# Designing a minibinder for an HTH merR-type domain-containing protein from Lactobacillaceae

Target sequence: MTNINPFSILKNVALGSTQVAHAAGVTSRQLRYWETQGYIKSLPEMVSNTRQYNLATVIKVMAIKQGLDSGLSLSGAVEAAKNIRDQSNYIGRFISETYQGYQQNNDGTVTLDFGSVKDHPEEKVTGVIGNKDSYFKITK

Starting binder: SEDEFDLLIELYNLVANLFGKPPDPEEYEKAREKAKKMFEKLMKLLKDSGEYEALEIIKDFYDELFNN

The predicted pose of the binder on its target:
Amino acid sequence: MTNINPFSILKNVALGSTQVAHAAGVTSRQLRYWETQGYIKSLPEMVSNTRQYNLATVIKVMAIKQGLDSGLSLSGAVEAAKNIRDQSNYIGRFISETYQGYQQNNDGTVTLDFGSVKDHPEEKVTGVIGNKDSYFKITK
Amino acid sequence: SEDEFDLLIELYNLVANLFGKPPDPEEYEKAREKAKKMFEKLMKLLKDSGEYEALEIIKDFYDELFNN
């Protein structure tokens, strides 16, 4: 038995190109050009005569537009959006894979548990948010 | 599941950090306001397209990010 989850709702969203263009403040002609250049991709929709985009692509369109408004060239705006997503994804993935919890200490500091050093299970990586600074330490 | 909210966090980070890490509080607040406006445009688009289930999910995420 399968359960419906919020991710399947979000990933199945399909939005028409005219509505996406209007919401993002771009033209449908710009979206077609960006697709021709390989910067974005529309959904393969054989039943509909309208071009559609998934939610992730809509966010990418909005990010590219923001870069253009900031004075970047189109290729620069596309690269900036990709670099930000890649950096945020790597940091988020690393934290989600290593972070195990936190503890508030009586002196007002916070200890973060990041698990063990690779191949050294006796050495635990601990983050500390202290009163003056934040740092990592190894504990046993 | 936690994986579904990871997608939403990545989308927020993409919007909030379009051009790198802001170096000071004023630039951070400007970037945050831009991200807030982008999410509001996204929620309006979902509403106008009849995507009400997706709208409610994004709205909950918006409230966590900007009203808490």

Every structure here was computed, and every binding outcome was inferred from those predictions rather than measured.

## Leu14 to Ile

Replacing the binder's Leu14 with Ile did essentially nothing to predicted binding relative to the template, the best design so far. Both side chains rested against target Ile59 from the binder's first helix, so this greasy contact apparently accepted either shape. The template stayed.

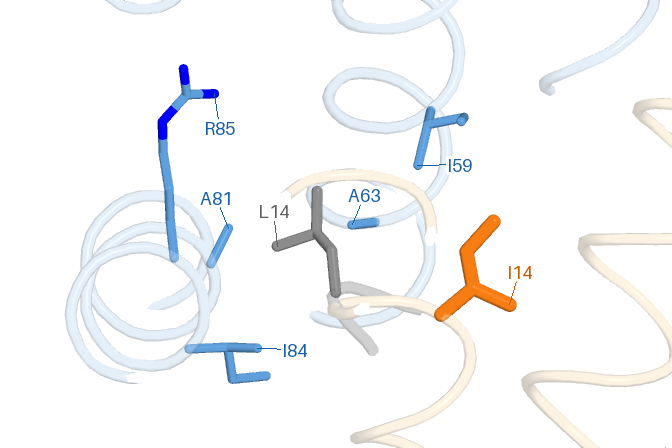
Leu14 to Ile near target Ile59 and Ile84, with the old side chain gray, the new one orange and target residues blue. These views use one predicted model apiece and draw its polar contacts as dashes; only those that persist from model to model count as bonds in the text.

## Leu45 to Asn

With Asn replacing Leu45, predicted binding fell sharply. From the second helix, leucine had covered target Leu15, Gln19, Val20 and Ala23. The mutant could not be placed reliably, perhaps because a polar amide suited that largely nonpolar patch poorly. Leu45 stayed.

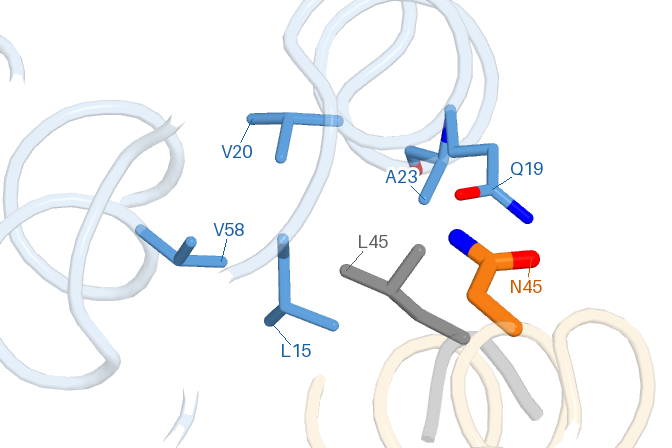
Leu45 to Asn, overlaid on the template's pose, near target Leu15, Val20 and Ala23.

## Glu4 to Ala, Ala54 to Met, Ile57 to Tyr

This mutant was a far weaker predicted binder than the template. Glu4 had touched target Phe7, while in the third helix Ala54 grazed target Ile9, Leu10 and Val13, and Ile57 met Pro6, Ile9 and Leu10. No dependable pose emerged. Two larger side chains may have crowded that surface, but neither was tested alone.

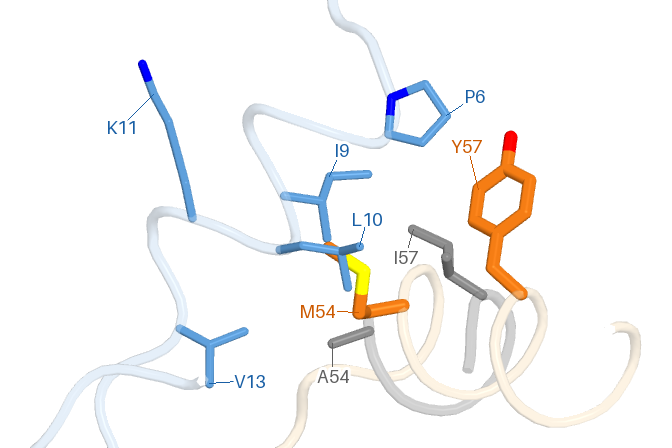
Ile57 to Tyr and Ala54 to Met, overlaid on the template's pose, near target Pro6, Ile9 and Leu10.

## Gly20 to Ile, Met38 to Gly, Leu42 to Trp

These replacements greatly weakened the modelled interaction and left the pose uncertain. Gly20, in a loop, had no stable target contact. In the second helix, Met38 had met target Met62 and Gln66, and Leu42 had met Leu55 and Ile59. Glycine removes a side chain and tryptophan demands room, so either could have contributed.

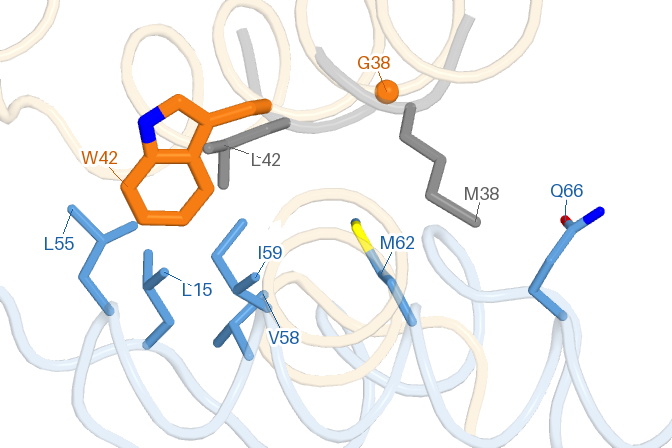
Leu42 to Trp and Met38 to Gly, overlaid on the template's pose, near target Leu55, Ile59 and Met62.

## Glu10 to Phe

Glu10 to Phe probably made a better binder, according to the prediction. This first-helix position traded a salt bridge with target Arg85 for contact with Ile59. Covering a hydrophobic side chain was plausibly worth more than a charge pair competing with water. The mutant became the template.

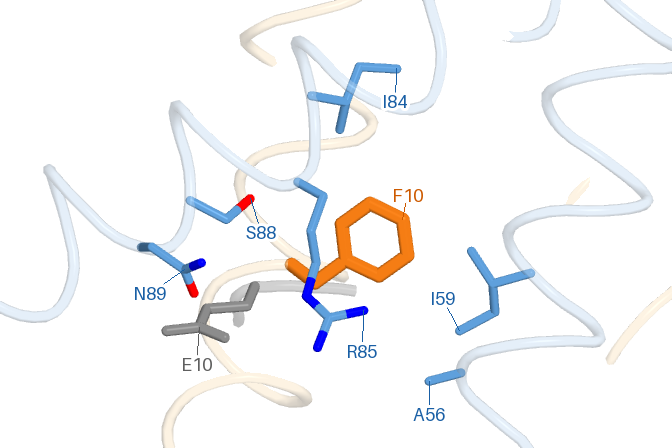
Glu10 to Phe near target Ile59 and Arg85.

## Glu4 to Asp

Glu4 to Asp was predicted to be neutral for binding. In the new template, this loop glutamate had no consistent partner. Aspartate touched target Phe7 and Lys11 and hydrogen-bonded to the backbone of Ser8 and Lys11. Those additions brought no clear benefit, and Glu4 stayed.

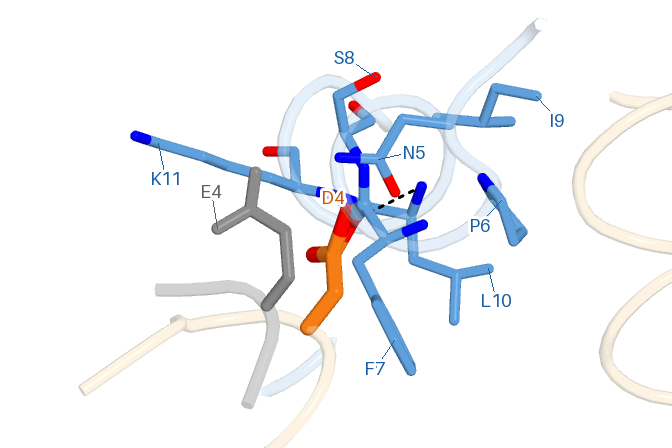
Glu4 to Asp near target Phe7, Ser8 and Lys11.

## Asp6 to Leu

Changing Asp6 to Leu made little difference to computed binding. Aspartate, early in the first helix, had no lasting contact, and leucine reached only target Asn89, a polar partner that probably offered little to bury. The template was unchanged.

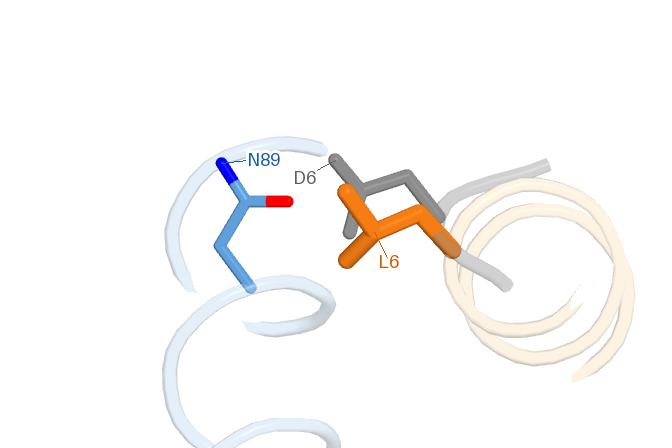
Asp6 to Leu beside target Asn89.

## Leu8 to Pro, Ala35 to Val, Asp48 to Thr

With these replacements, predicted binding stayed level. Pro8 kept leucine's contact with target Phe7, position 35 still lacked a steady partner, and Thr48 only brushed target Gln19, as aspartate had. The similar contacts fitted the similar outcome, and none of the three was kept.

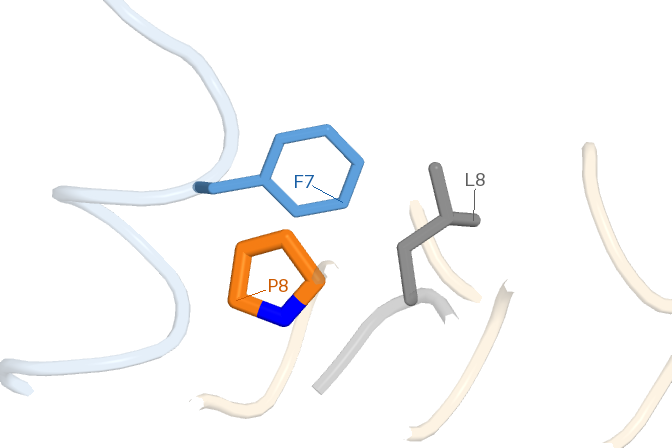
Leu8 to Pro beside target Phe7.

## Lys41 to Arg, Glu51 to Ile, Ile57 to Met

This mutant was a weaker predicted binder than the template. Arg41 settled against target Ala23, which lysine had only skimmed. Ile51 added target Leu15 to its Val13 contact, and Met57 added Phe7 to Pro6, Ile9 and Leu10. However, the binder's Ile58 lost target Leu10. Methionine may have disturbed its neighbour, though the cause was not isolated.

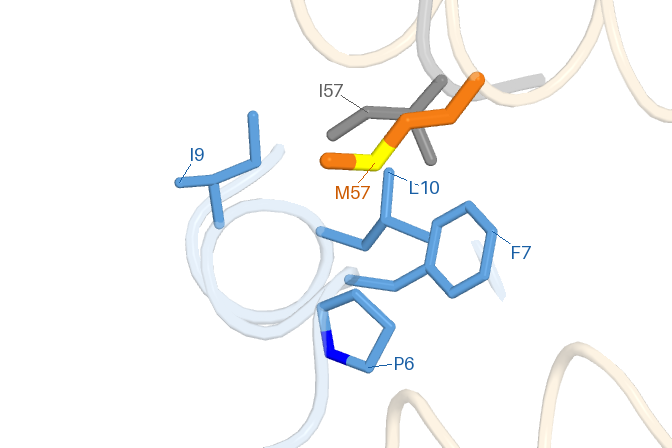
Ile57 to Met near target Pro6, Phe7, Ile9 and Leu10.

## Asp6 to Leu, Leu7 to Pro, Lys41 to Asn

Together, these replacements greatly strengthened the predicted interaction. The pose shifted, and the previously unengaged position 6 now met target Ala56, Arg85, Ser88 and Asn89. Pro7 kept leucine's contact with target Leu10 and added Leu55. Asn41 hydrogen-bonded to the backbone of target Ala23, where lysine had made glancing contact.

The binder's Glu2 and Asp3 gained backbone hydrogen bonds to target Lys11 and Asn89, respectively, while its Lys34 and Ser49 lost their contacts with Gln66 and Gln19. Proline fits well in a helix's first turn and may have helped seat this end. Leu6 alone had been neutral, so the gain belonged to the combination, which became the template.

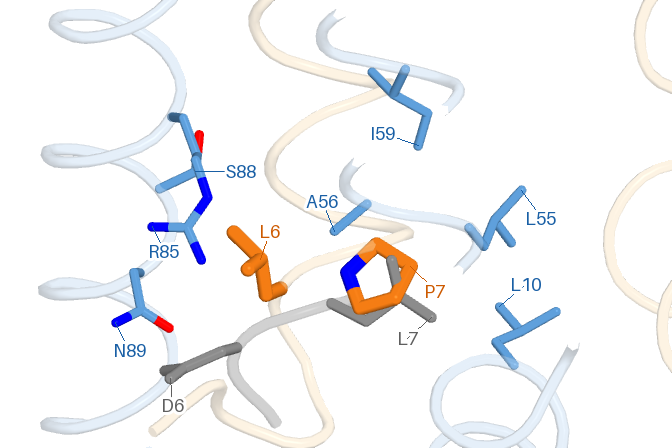
Leu7 to Pro and Asp6 to Leu near target Leu10, Leu55, Arg85 and Asn89.

## Glu4 to Asp on the new template

Here, Glu4 to Asp gave what was predicted to be a worse binder. Aspartate kept glutamate's contacts with target Phe7 and Ser8, adding Asn5 and a salt bridge with Lys11. Meanwhile, the binder's Glu2 lost its bonds to target Lys11, Asn54 and Arg85. The same replacement had been neutral earlier, so its cost seemed to depend on having that Glu2 network to disrupt.

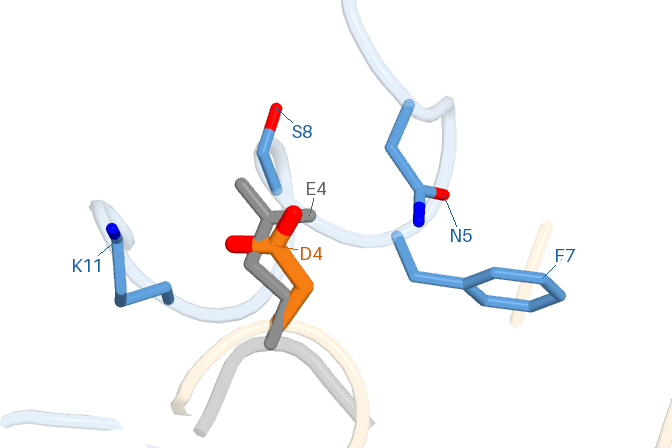
Glu4 to Asp near target Asn5, Phe7, Ser8 and Lys11.

## Glu2 to Tyr, Glu4 to Asp, Ile57 to Phe

This combination was predicted to be highly detrimental to binding. Tyr2 exchanged glutamate's polar bonds for contact with target Gly92 and Arg93, and the binder's Asp3 lost its hold on Asn89, Gly92 and Arg93. Asp4 again paired with target Lys11. Phe57 gained target Phe7 but gave up Pro6 and Ile9, so both ends of the binder may have suffered.

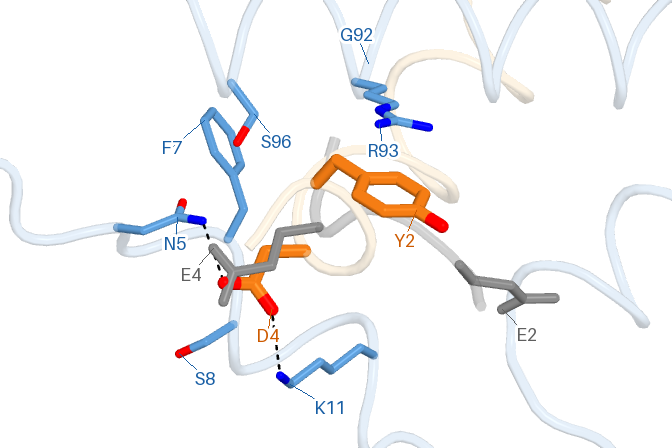
Glu4 to Asp and Glu2 to Tyr near target Lys11, Gly92 and Arg93.

## Glu2 to Tyr, Glu4 to Asp, Leu18 to Met

These replacements left predicted binding about the same, and none was adopted. Tyr2 lay against target Asn89, Gly92 and Arg93, which the binder's Asp3 again lost. Asp4 paired with target Lys11, and Met18 kept leucine's contact with Gln66. The contrast with the previous mutant suggested that Phe57 was costly, although Met18 might also have compensated.

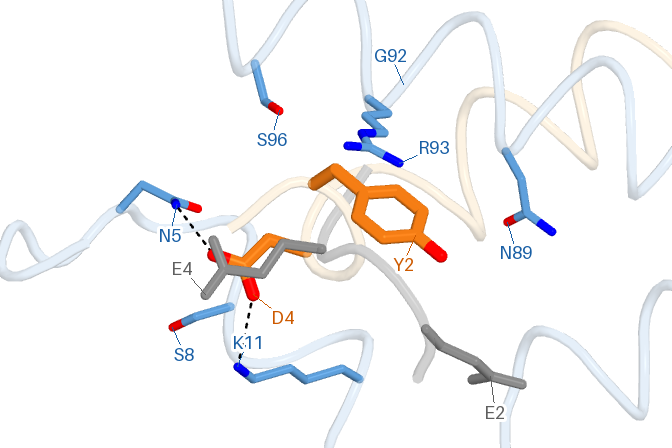
Glu2 to Tyr and Glu4 to Asp near target Lys11, Asn89 and Arg93, with the old binder overlaid on the new pose.

## Pro7 to Phe, Leu45 to Val, Ala54 to Ile

With these three in place, predicted binding dropped steeply. Position 7 kept target Leu10 but swapped Leu55 for Phe7 and Ile59. The shorter Val45 missed target Val20, while Ile54 pressed more firmly on Ile9 and Leu10. The pose shifted and the binder's Glu2 lost its network, which no single replacement could be blamed for.

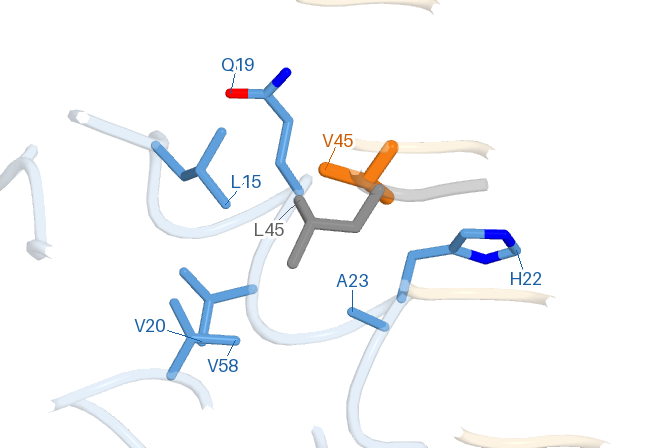
Leu45 to Val near target Leu15, Val20 and Ala23.

## Phe5 to Trp, Leu6 to Phe, Leu45 to Ile

This mutant was a much weaker predicted binder than the template. The binder's Phe5 had spanned target Phe7, Gly92, Ile95 and Ser96, but tryptophan retained only Phe7. Phe6 lost target Ser88 and Asn89, and Ile45 lost Val20. The pose moved, suggesting that these sites needed a particular shape as well as hydrophobicity.

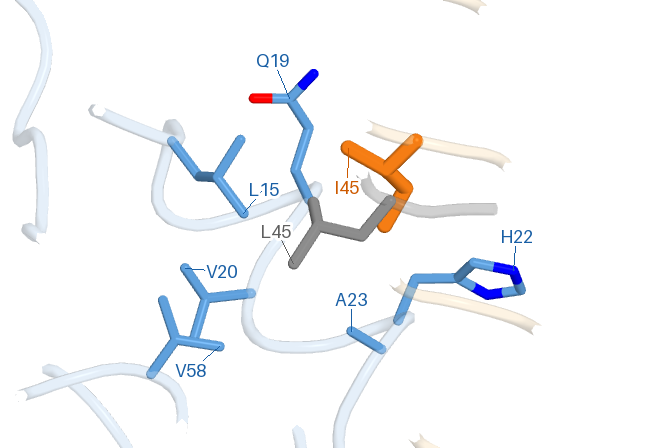
Leu45 to Ile near target Leu15, Val20 and Ala23.

## Glu2 to Tyr

On its own, Glu2 to Tyr weakened the modelled interaction. Glutamate's bonds to target Lys11, Asn54 and Arg85 gave way to contact with Arg93. The binder's Asp3 left target Asn89, Gly92 and Arg93 for Lys11. Losing those polar anchors probably mattered, though the contacts did not explain why Tyr2 and Asp4, each unfavorable alone, were tolerated together with Met18.

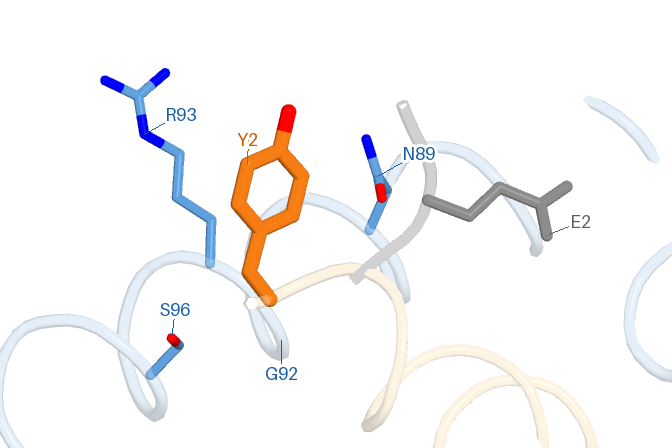
Glu2 to Tyr near target Gly92 and Arg93, with the old binder overlaid on the new pose.

## Glu2 to Tyr, Phe5 to Ile, Leu6 to Gly

The prediction marked this as a far worse binder. Tyr2 abandoned glutamate's partners for target Gly92, Arg93 and a backbone hydrogen bond with Ser96. Ile5 lost target Ile95 and Ser96, and Gly6 held none of leucine's contacts. Shrinking two neighbouring side chains plausibly loosened the first helix.

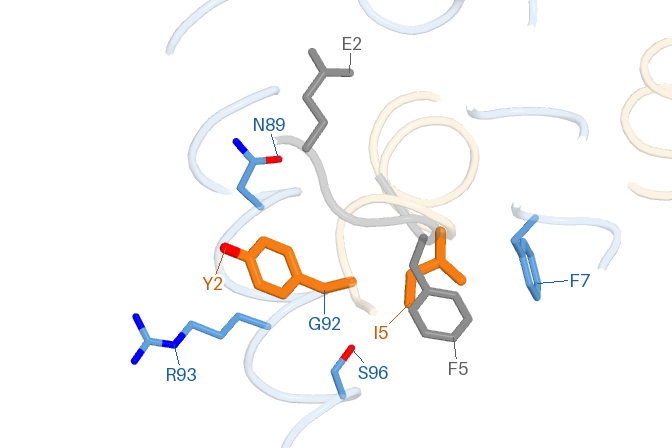
Glu2 to Tyr and Phe5 to Ile near target Phe7, Gly92 and Ser96, with the old binder overlaid on the new pose.

## Phe5 to Ile

Phe5 to Ile alone was predicted to be very detrimental to binding. Isoleucine still reached target Phe7, Gly92 and Ile95 but missed Ser96, and the binder's Glu2 lost its network. The flat ring may have filled this site in a way that also positioned the preceding loop. Phe5 stayed.

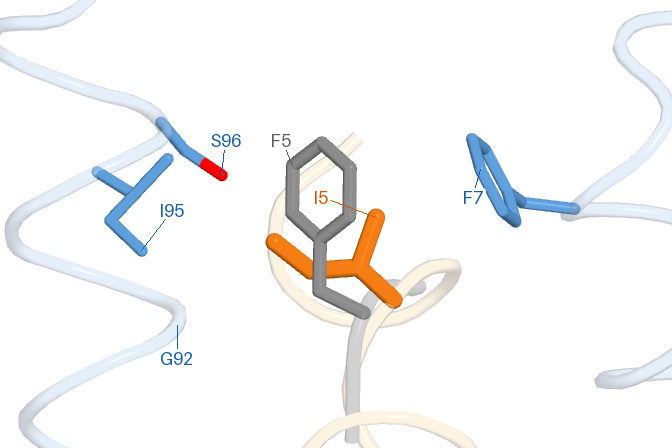
Phe5 to Ile near target Phe7, Gly92, Ile95 and Ser96.

## What the target wants

The best design carried Asp6 to Leu, Leu7 to Pro, Glu10 to Phe and Lys41 to Asn. It had a confidently modelled interface and was predicted to bind far better than the starting binder.

Final binder: SEDEFLPLIFLYNLVANLFGKPPDPEEYEKAREKAKKMFENLMKLLKDSGEYEALEIIKDFYDELFNN

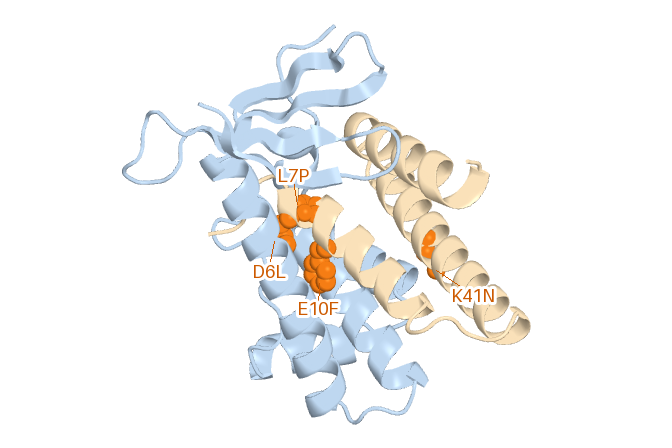
The final complex, with the target pale blue, the binder pale orange and side chains that differ from the start as orange spheres.

The predictions favor a closely fitted hydrophobic face on the binder's first helix, with Phe5 against target Phe7 and Ile95, and Phe10 against Ile59 and Ile84. Leu6, Pro7 and Asn41 are supported as a set. In the opening loop, the predictions favor glutamate at positions 2 and 4, preserving Glu2's bonds to target Lys11, Asn54 and Arg85.

On the other helices, they favor Leu45 over target Leu15, Val20 and Ala23. Met38, Leu42 and Ile57 also make nonpolar contacts worth keeping, though they were only replaced in combinations. The clearest things to avoid are Asn at 45 and Ile at 5, with weaker evidence against aromatic rings at 57. Extra contacts alone are a poor guide, since several mutants gained them while disturbing existing ones and were predicted to bind less well.